Editing a nanobody against a PRC-barrel protein

The target, a PRC-barrel domain-containing protein from Bacillales: MRLSELSGKEIIGLDTGERMGVIGDSDLIIDPQNGTIESILLSGGGFLGLGKKREDIVIPWSSIIKIGPDMIIIQLKPLENQTAQK

The starting nanobody: EVQLVESGGGLVQPGGSLTLSCAASGSGARVYPMAWYRQAPGKKRELVAEITSYGDADYMDSVKGRFTISRDNAKNSVYLQMNSLRAEDTAVYYCAADSRLRGYNVDQHWGQGTLVTVSS

Folding the sequences together gives this model.
């Protein structure tokens, strides 16, 4: 598949089934020493944990469970740096 | 793979200053938001300061005006300047590369930690 084919797919969190947004433009982070894909970089739509500063989203390739026709399923972790639980 | 190594911890008196450094390596280290966390003995790890890949910073309330996070993308390094230190700032400080989506961690990398002790 081509990287541009991710555009328009909806991101779904594996454990929650939660809809996390729609993929716009994406880029690749590769390891130049071995040519492997490390992550997908999504422009915008992310935020820092303490405030409302916008940031790009880095999605590890290993967190991608499935790429379907209309969705991408990723494994997410609960925020451990929030003092609300644990 | 992003790898992080902290340095600069030590013993300092109340009211003193200390600079922590975090050396980042690996593919794409520059594109991550970077953060400093701390964990005091018997307490939960807490987020202290963050900086976007673009250089915009944010802080927990108790350190605003005393701590400054910065990054130097040419050196792949992140810094925490800590001024007016207090005994409650005593903790192991961790550098992290964080990526978040709608309140979840999508990716997170940790350093080993560096101890800061603020004591008379």
């Amino acid at each position: 598949m081509r990287l541009s084919e991710l555009s328009g797919k909806e991101i779904i969190g594996l454990d929650t089934g939660e809809r996390m947004g729609v993929i716009g433009d994406s880029d690749l982070i590769i390891d130049p020493q071995n040519g492997t894909i490390e992550s997908i970089l999504l422009s915008g739509g992310g935020f820092l944990g303490l405030g409302k500063k916008r940031e790009d989203i880095v999605i590890p390739w290993s967190s991608i469970i499935k790429i379907g026709p209309d969705m991408i399923i990723i494994q997410l972790k609960p925020l451990e740096n929030q003092t609300a639980q644990k | 793979e992003v790898q992080l190594v902290e340095s600069g911890g030590g013993l300092v008196q109340p009211g003193g200053s200390l600079t922590l450094s975090c050396a980042a390596s690996g593919s794409g280290a520059r594109v991550y938001p970077m953060a400093w966390y701390r964990q005091a003995p018997g307490k939960k790890r807490e987020l202290v300061a963050e900086i976007t890949s673009y250089g915009d910073a944010d802080y927990m309330d108790s350190v605003k005006g005393r701590f400054t996070i910065s990054r130097d993308n040419a050196k792949n390094s992140v810094y925490l300047q800590m001024n007016s230190l207090r005994a409650e700032d005593t903790a192991v400080y961790y550098c992290a590369a964080d990526s978040r989506l709608r309140g979840y961690n999508v990716d997170q990398h940790w350093g080993q930690g560096t101890l800061v002790t603020v004591s008379s």

The site spans several target strands and their neighboring loops. The binder's CDR3 lies across target Ile11, Met20, Ile57 to Pro60, and Leu76 to Leu79, with polar contacts to Glu18. CDR1 reaches target Ile29 and Leu41, while CDR2 meets the target's Leu48 to Leu50 and its acidic Glu55 and Asp56. All structures and outcomes here are computed rather than measured, so each binding effect is a prediction. Each mutant is built on the baseline, the best design so far.

The first mutant changes threonine 52 to tryptophan and tyrosine 104 to valine. Thr52 touches target Leu48, while Tyr104 rests against target Thr16, Met20 and Leu76 and hydrogen bonds to Glu18. The mutant is predicted to perform worse than the baseline and is dropped. It has no reliable modeled placement, so its contacts are unknown and neither edit can be singled out.

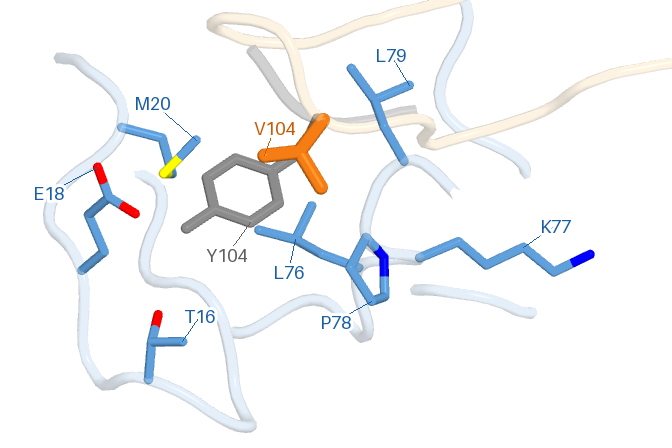
Tyrosine 104 to valine near target Glu18, Met20 and Leu76, with the old side chain gray, the new one orange and target residues blue. Only one of the repeated predictions is pictured each time, with dashes for its possible hydrogen bonds; the text goes by what most predictions agree on, which may be fewer bonds.

Asparagine 105 to isoleucine alters a CDR3 residue that touches target Leu79 and shares a backbone hydrogen bond with Lys77. Taken alone, this edit is expected to tighten binding, and it joins the baseline. Ile105 keeps both contacts and also leans on target Lys77, whose long hydrocarbon stem probably suits a nonpolar neighbor.

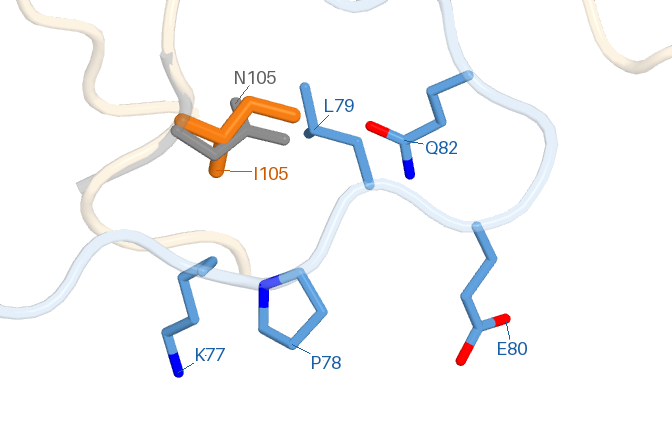
Asparagine 105 to isoleucine near target Lys77, Pro78 and Leu79.

Valine 31 to phenylalanine enlarges a CDR1 residue resting on target Ile29. The computed verdict is improved binding, and the edit is kept. Phe31 still meets Ile29, perhaps covering it more fully with its ring. Binder Tyr104 and Val106 also gain contact with target Glu18 and Ile59, respectively.

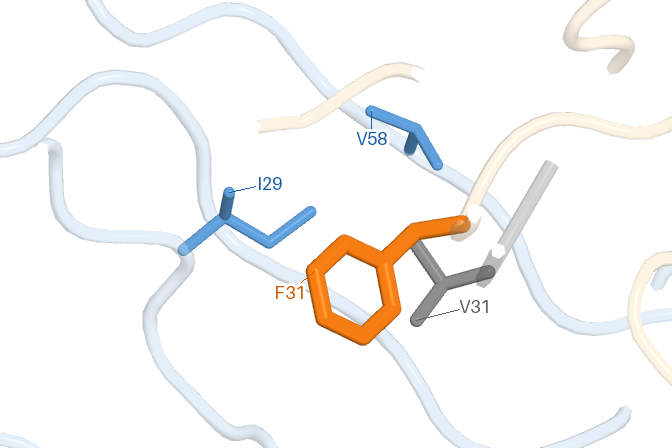
Valine 31 to phenylalanine near target Ile29 and Val58.

Serine 27 to alanine comes with serine 53 to threonine. In the baseline, these serines hydrogen bond to target Glu38 and Glu55, respectively. After both edits, the binder is predicted to hold on about as tightly, and the baseline stays. The binder shifts, with Ala27 touching target Asp31 and Thr53 hydrogen bonding to target Asp56. The new contacts may offset the lost ones.

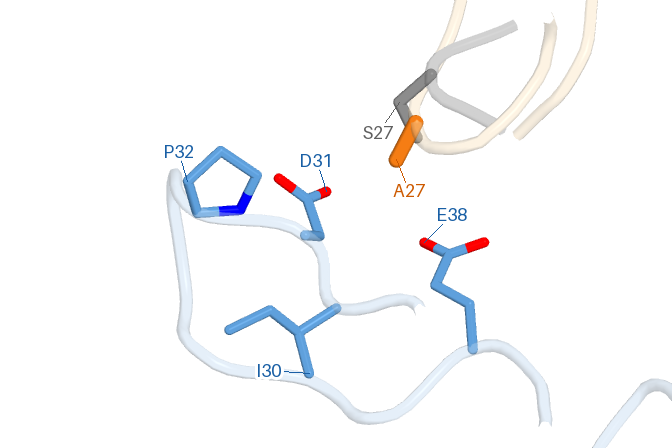
Serine 27 to alanine near target Asp31 and Glu38.

Tyrosine 104 to leucine replaces the side chain that hydrogen bonds to target Glu18 and lies against Glu18, Met20 and Leu76. With this edit, the modeled binder holds the target less firmly, so tyrosine stays. In a shifted pose, Leu104 touches target Met20, Leu76 and Pro78 but loses Glu18. Nonpolar contact alone seems a poor substitute for the ring and its hydroxyl.

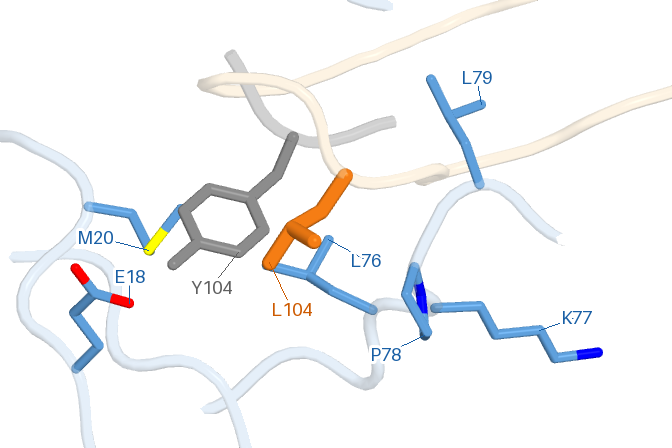
Tyrosine 104 to leucine near target Glu18, Met20, Leu76 and Pro78.

Serine 53 to aspartate puts a charge where CDR2 hydrogen bonds to target Glu55. The mutant is predicted to be a roughly equal binder and is not adopted. The binder moves, and Asp53 hydrogen bonds to the backbone of target Asp56. The two aspartates sit close together, so repulsion may cancel any gain.

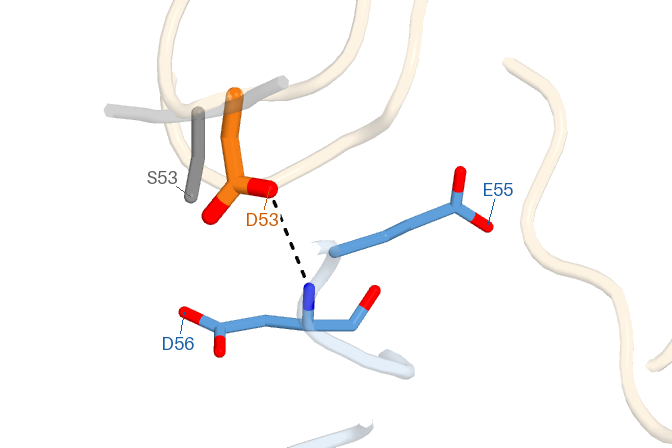
Serine 53 to aspartate near target Glu55 and Asp56.

Alanine 57 to threonine alters a CDR2 residue that only grazes target Lys53. Its computed performance is on par with the baseline, which stands. Thr57 finds no lasting partner on the target, which probably explains the tolerance, although contacts rearrange elsewhere.

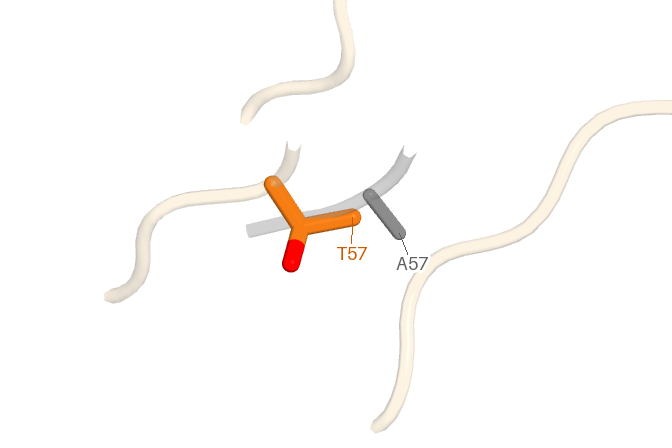
Alanine 57 to threonine, with no target residue close enough to draw.

Aspartate 107 to asparagine removes a CDR3 charge beside target Pro60. On its own, the edit is expected to loosen binding, and it is set aside. Asn107 still touches Pro60, so the local contact does not explain the loss. Because the two side chains are nearly the same shape, the charge may be what matters.

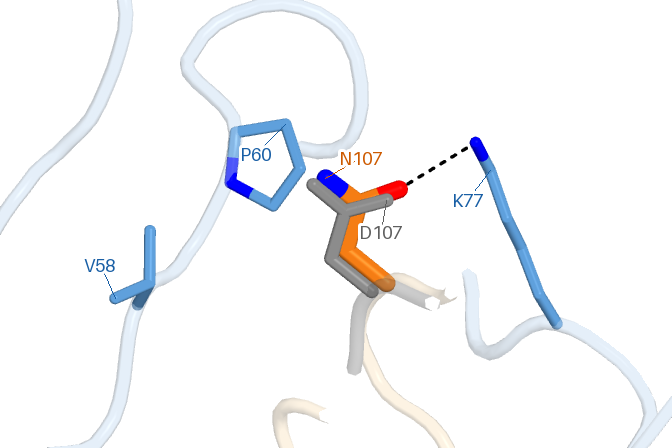
Aspartate 107 to asparagine near target Val58, Pro60 and Lys77.

Arginine 100 to asparagine shortens a CDR3 side chain lying against target Gly49. The predicted verdict is reduced binding, so arginine stays. Asn100 only brushes target Ile57 and is probably too short to reach the Gly49 loop.

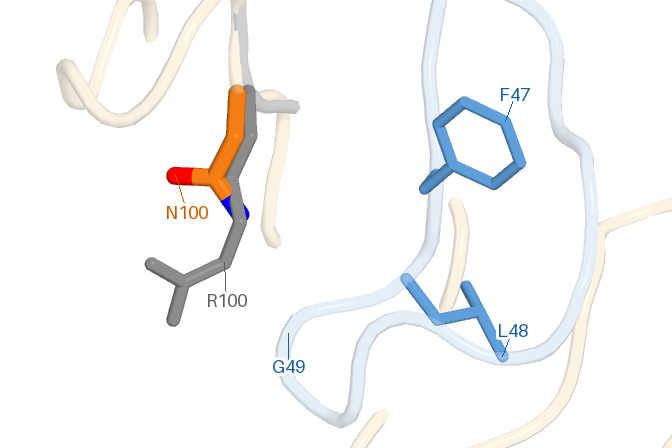
Arginine 100 to asparagine near target Phe47, Leu48 and Gly49.

Arginine 102 to tryptophan changes a CDR3 residue in contact with target Met20. After this edit, the modeled binder holds on more loosely, and the baseline stays. Trp102 keeps Met20, hydrogen bonds to its backbone and reaches target Gly45, so the contacts do not explain the result. Losing a positive charge may matter, since Arg102 pairs with target Glu18 in the starting design.

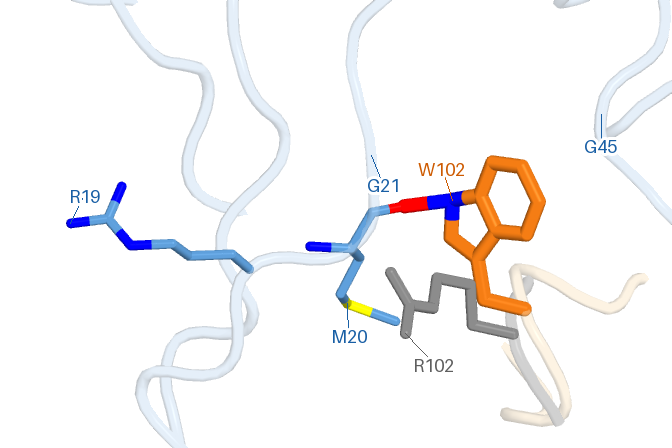
Arginine 102 to tryptophan near target Met20 and Gly45.

Aspartate 56 to threonine edits a binder residue at the fringe of target Leu48 and Lys53. With it, the binder is predicted to hold about as firmly, and the edit is not kept. Thr56 just skims Lys53, suggesting that this CDR2 position contributes little.

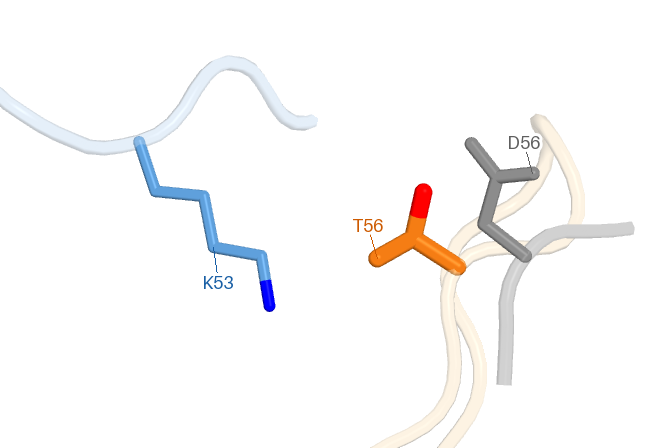
Binder aspartate 56 to threonine near target Lys53.

Arginine 102 to glutamate is paired with tyrosine 104 to glutamate. Both original residues touch target Met20, and the tyrosine also engages target Glu18 and Leu76. This mutant is computed to be a far weaker binder and is discarded. No dependable pose emerges. Two new acids near target Glu18, together with the lost ring, are a plausible cause.

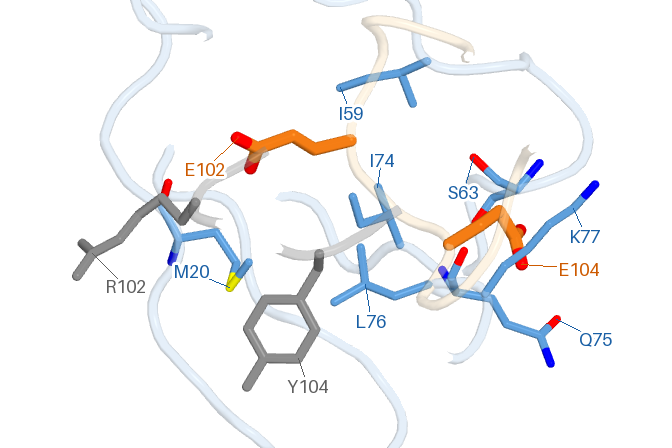
Arginine 102 and tyrosine 104 to glutamate, laid onto the earlier design's pose near target Met20, Leu76 and Lys77.

Glutamate 50 to valine comes with glycine 103 to leucine. Glu50 lies along target Leu48 to Leu50 and hydrogen bonds to the backbone of Gly49 and Leu50, while Gly103 hardly meets target Leu79. The mutant is predicted to perform worse, and both edits are dropped. Val50 has no consistent target contact, and Leu103 gains a backbone hydrogen bond with Leu79. Releasing the target loop probably outweighs that gain, though the edits are not tested separately.

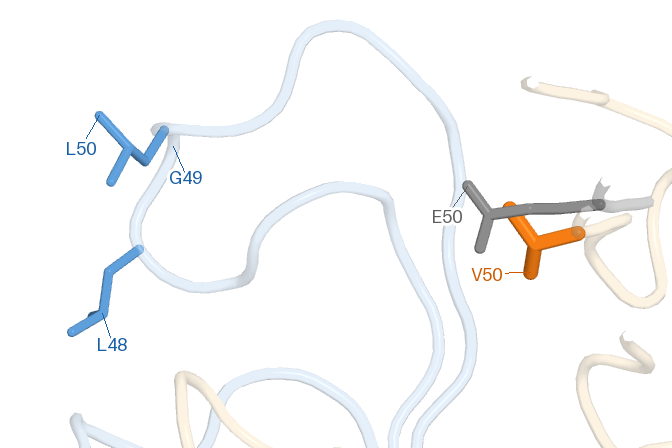
Glutamate 50 to valine near target Leu48, Gly49 and Leu50.

Phenylalanine 31 to glycine removes the side chain covering target Ile29. Taken alone, the edit is expected to weaken binding, so phenylalanine stays. Gly31 makes only glancing contact with target Ile29 and Val58. With valine also behind phenylalanine, this position appears to reward nonpolar bulk.

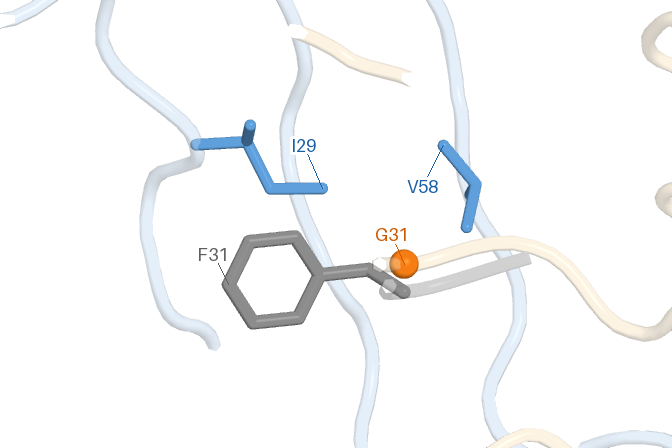
Phenylalanine 31 to glycine near target Ile29 and Val58.

Glutamine 108 to serine shortens a CDR3 residue in faint contact with target Lys77 and Glu80. The computed verdict is reduced binding, and the baseline stands. Ser108 has no regular partner, and binder Leu101 loses target Ile57. The cost may come partly from a change in how CDR3 sits.

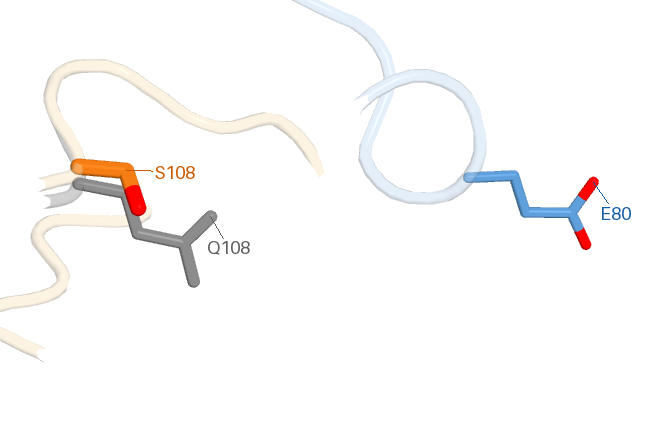
Glutamine 108 to serine near target Glu80.

Aspartate 107 to tryptophan puts a large ring at the contact with target Pro60. After this edit, the binder is predicted to hold on far more loosely, so aspartate stays. Trp107 still touches Pro60, leaving the drop unexplained by contacts. It loses the charge, as asparagine does, and its bulk may add a further penalty.

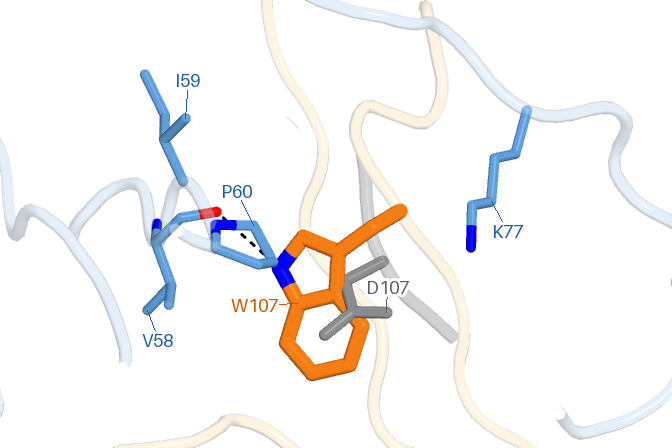
Aspartate 107 to tryptophan near target Pro60 and Lys77.

Threonine 52 to tyrosine is combined with aspartate 107 to tryptophan. Thr52 touches target Leu48 and Glu55, and Asp107 touches target Pro60. With both edits, the modeled binder holds far less firmly, and neither is kept. The pose changes, with Tyr52 against target Lys53 and Glu55 and Trp107 still at Pro60. Trp107 alone gives a large predicted loss, and Tyr52 does not rescue it.

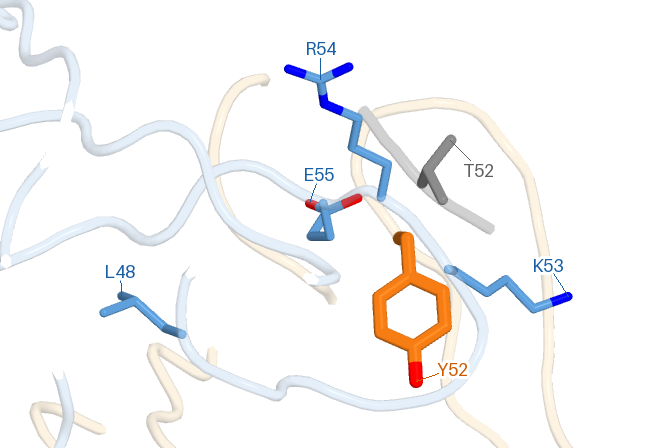
Threonine 52 to tyrosine near target Leu48, Lys53 and Glu55.

Aspartate 98 to isoleucine and glutamine 108 to tyrosine alter opposite ends of CDR3. Asp98 has no persistent target contact, and Gln108 lightly brushes target Lys77 and Glu80. The mutant is predicted to be a stronger binder and becomes the baseline. The binder resettles, with Ile98 against target Ala84 and Tyr108 against target Lys77. Binder Tyr37 also meets Ala84, and binder Glu50 forms a salt bridge with target Lys86. Broader contact with the target's C-terminal stretch may explain the gain, which belongs to the pair.

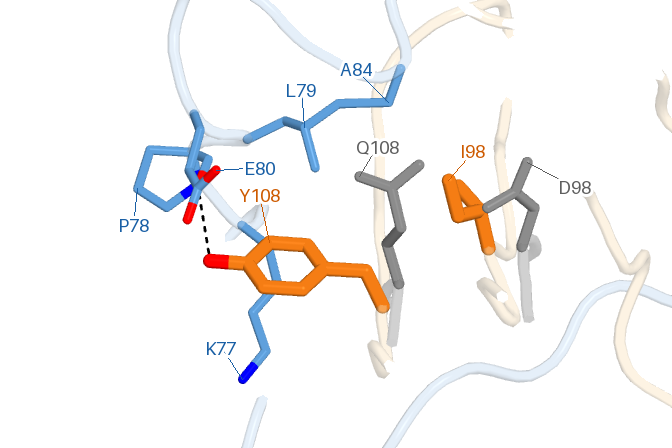
Aspartate 98 to isoleucine and glutamine 108 to tyrosine near target Lys77 and Ala84.

Glycine 28 to alanine comes with leucine 101 to phenylalanine. Gly28 in CDR1 scarcely reaches target Ile29, while Leu101 in CDR3 sits among target Ile11, Met20, Phe47 and Ile57. The mutant is predicted to perform better than the baseline, and both edits are kept. Ala28 rests on Ile29, and Phe101 trades Phe47 for target Gly21 and Ile23. The binder shifts again and loses its contacts with target Lys86. Fuller nonpolar packing at either position could account for the improvement.

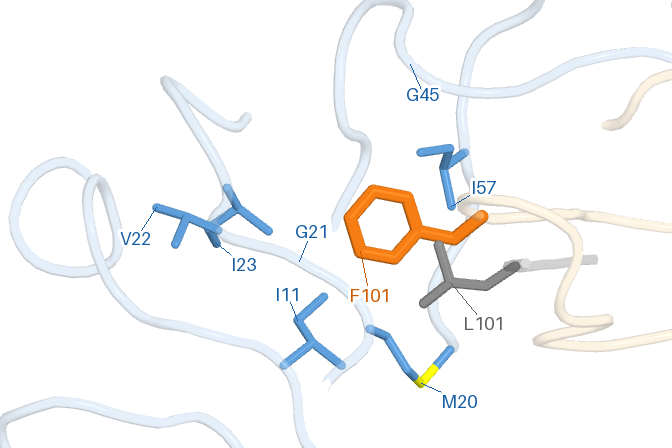
Leucine 101 to phenylalanine near target Ile11, Met20, Ile23 and Ile57.

This last mutant is the best design overall, carrying Ala28, Phe31, Ile98, Phe101, Ile105 and Tyr108. It is predicted to bind far better than the start, and its interface is modeled with confidence.

The final sequence: EVQLVESGGGLVQPGGSLTLSCAASGSAARFYPMAWYRQAPGKKRELVAEITSYGDADYMDSVKGRFTISRDNAKNSVYLQMNSLRAEDTAVYYCAAISRFRGYIVDYHWGQGTLVTVSS

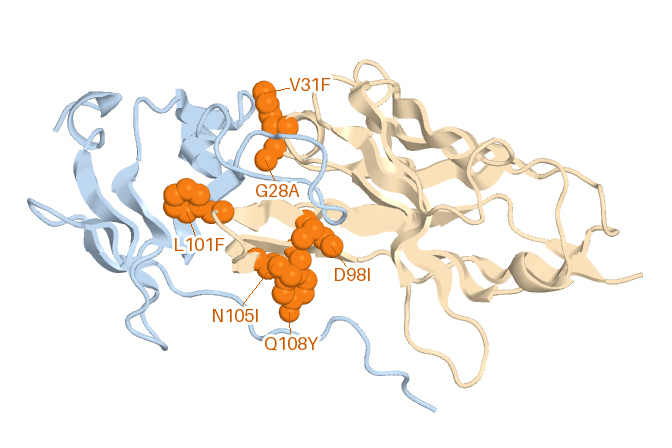
The final complex, with the target pale blue, the binder pale orange and side chains that differ from the start as orange spheres.

The predictions favor a binder that covers two nonpolar patches on the target. Phe31, with Ala28 beside it, covers the patch around target Ile29, and Phe101 fills the one around target Ile11, Met20, Ile23 and Ile57. They also favor Ile105 and the pairing of Ile98 with Tyr108. In the final model, Tyr108 lies against target Lys77 and hydrogen bonds to it and to the Pro78 backbone, while neither isoleucine keeps a clear target contact. Of the kept edits, only Phe31 and Ile105 are tested alone.

Around this core, the predictions favor keeping the binder's polar anchors. Tyr104 supplies a ring for target Met20 and a hydrogen bond for Glu18, Glu50 holds the backbone of target Gly49 and Leu50, and the small, acidic Asp107 ends in a salt bridge with target Lys77. The long arginines at binder positions 100 and 102 also outperform their tested replacements. The edits tried at positions 27, 53, 56 and 57 make little predicted difference. The changes to avoid are shrinking positions 31, 100 or 108, removing the tyrosine at 104, placing acids at both 102 and 104, and making 107 neutral, especially with a bulky ring.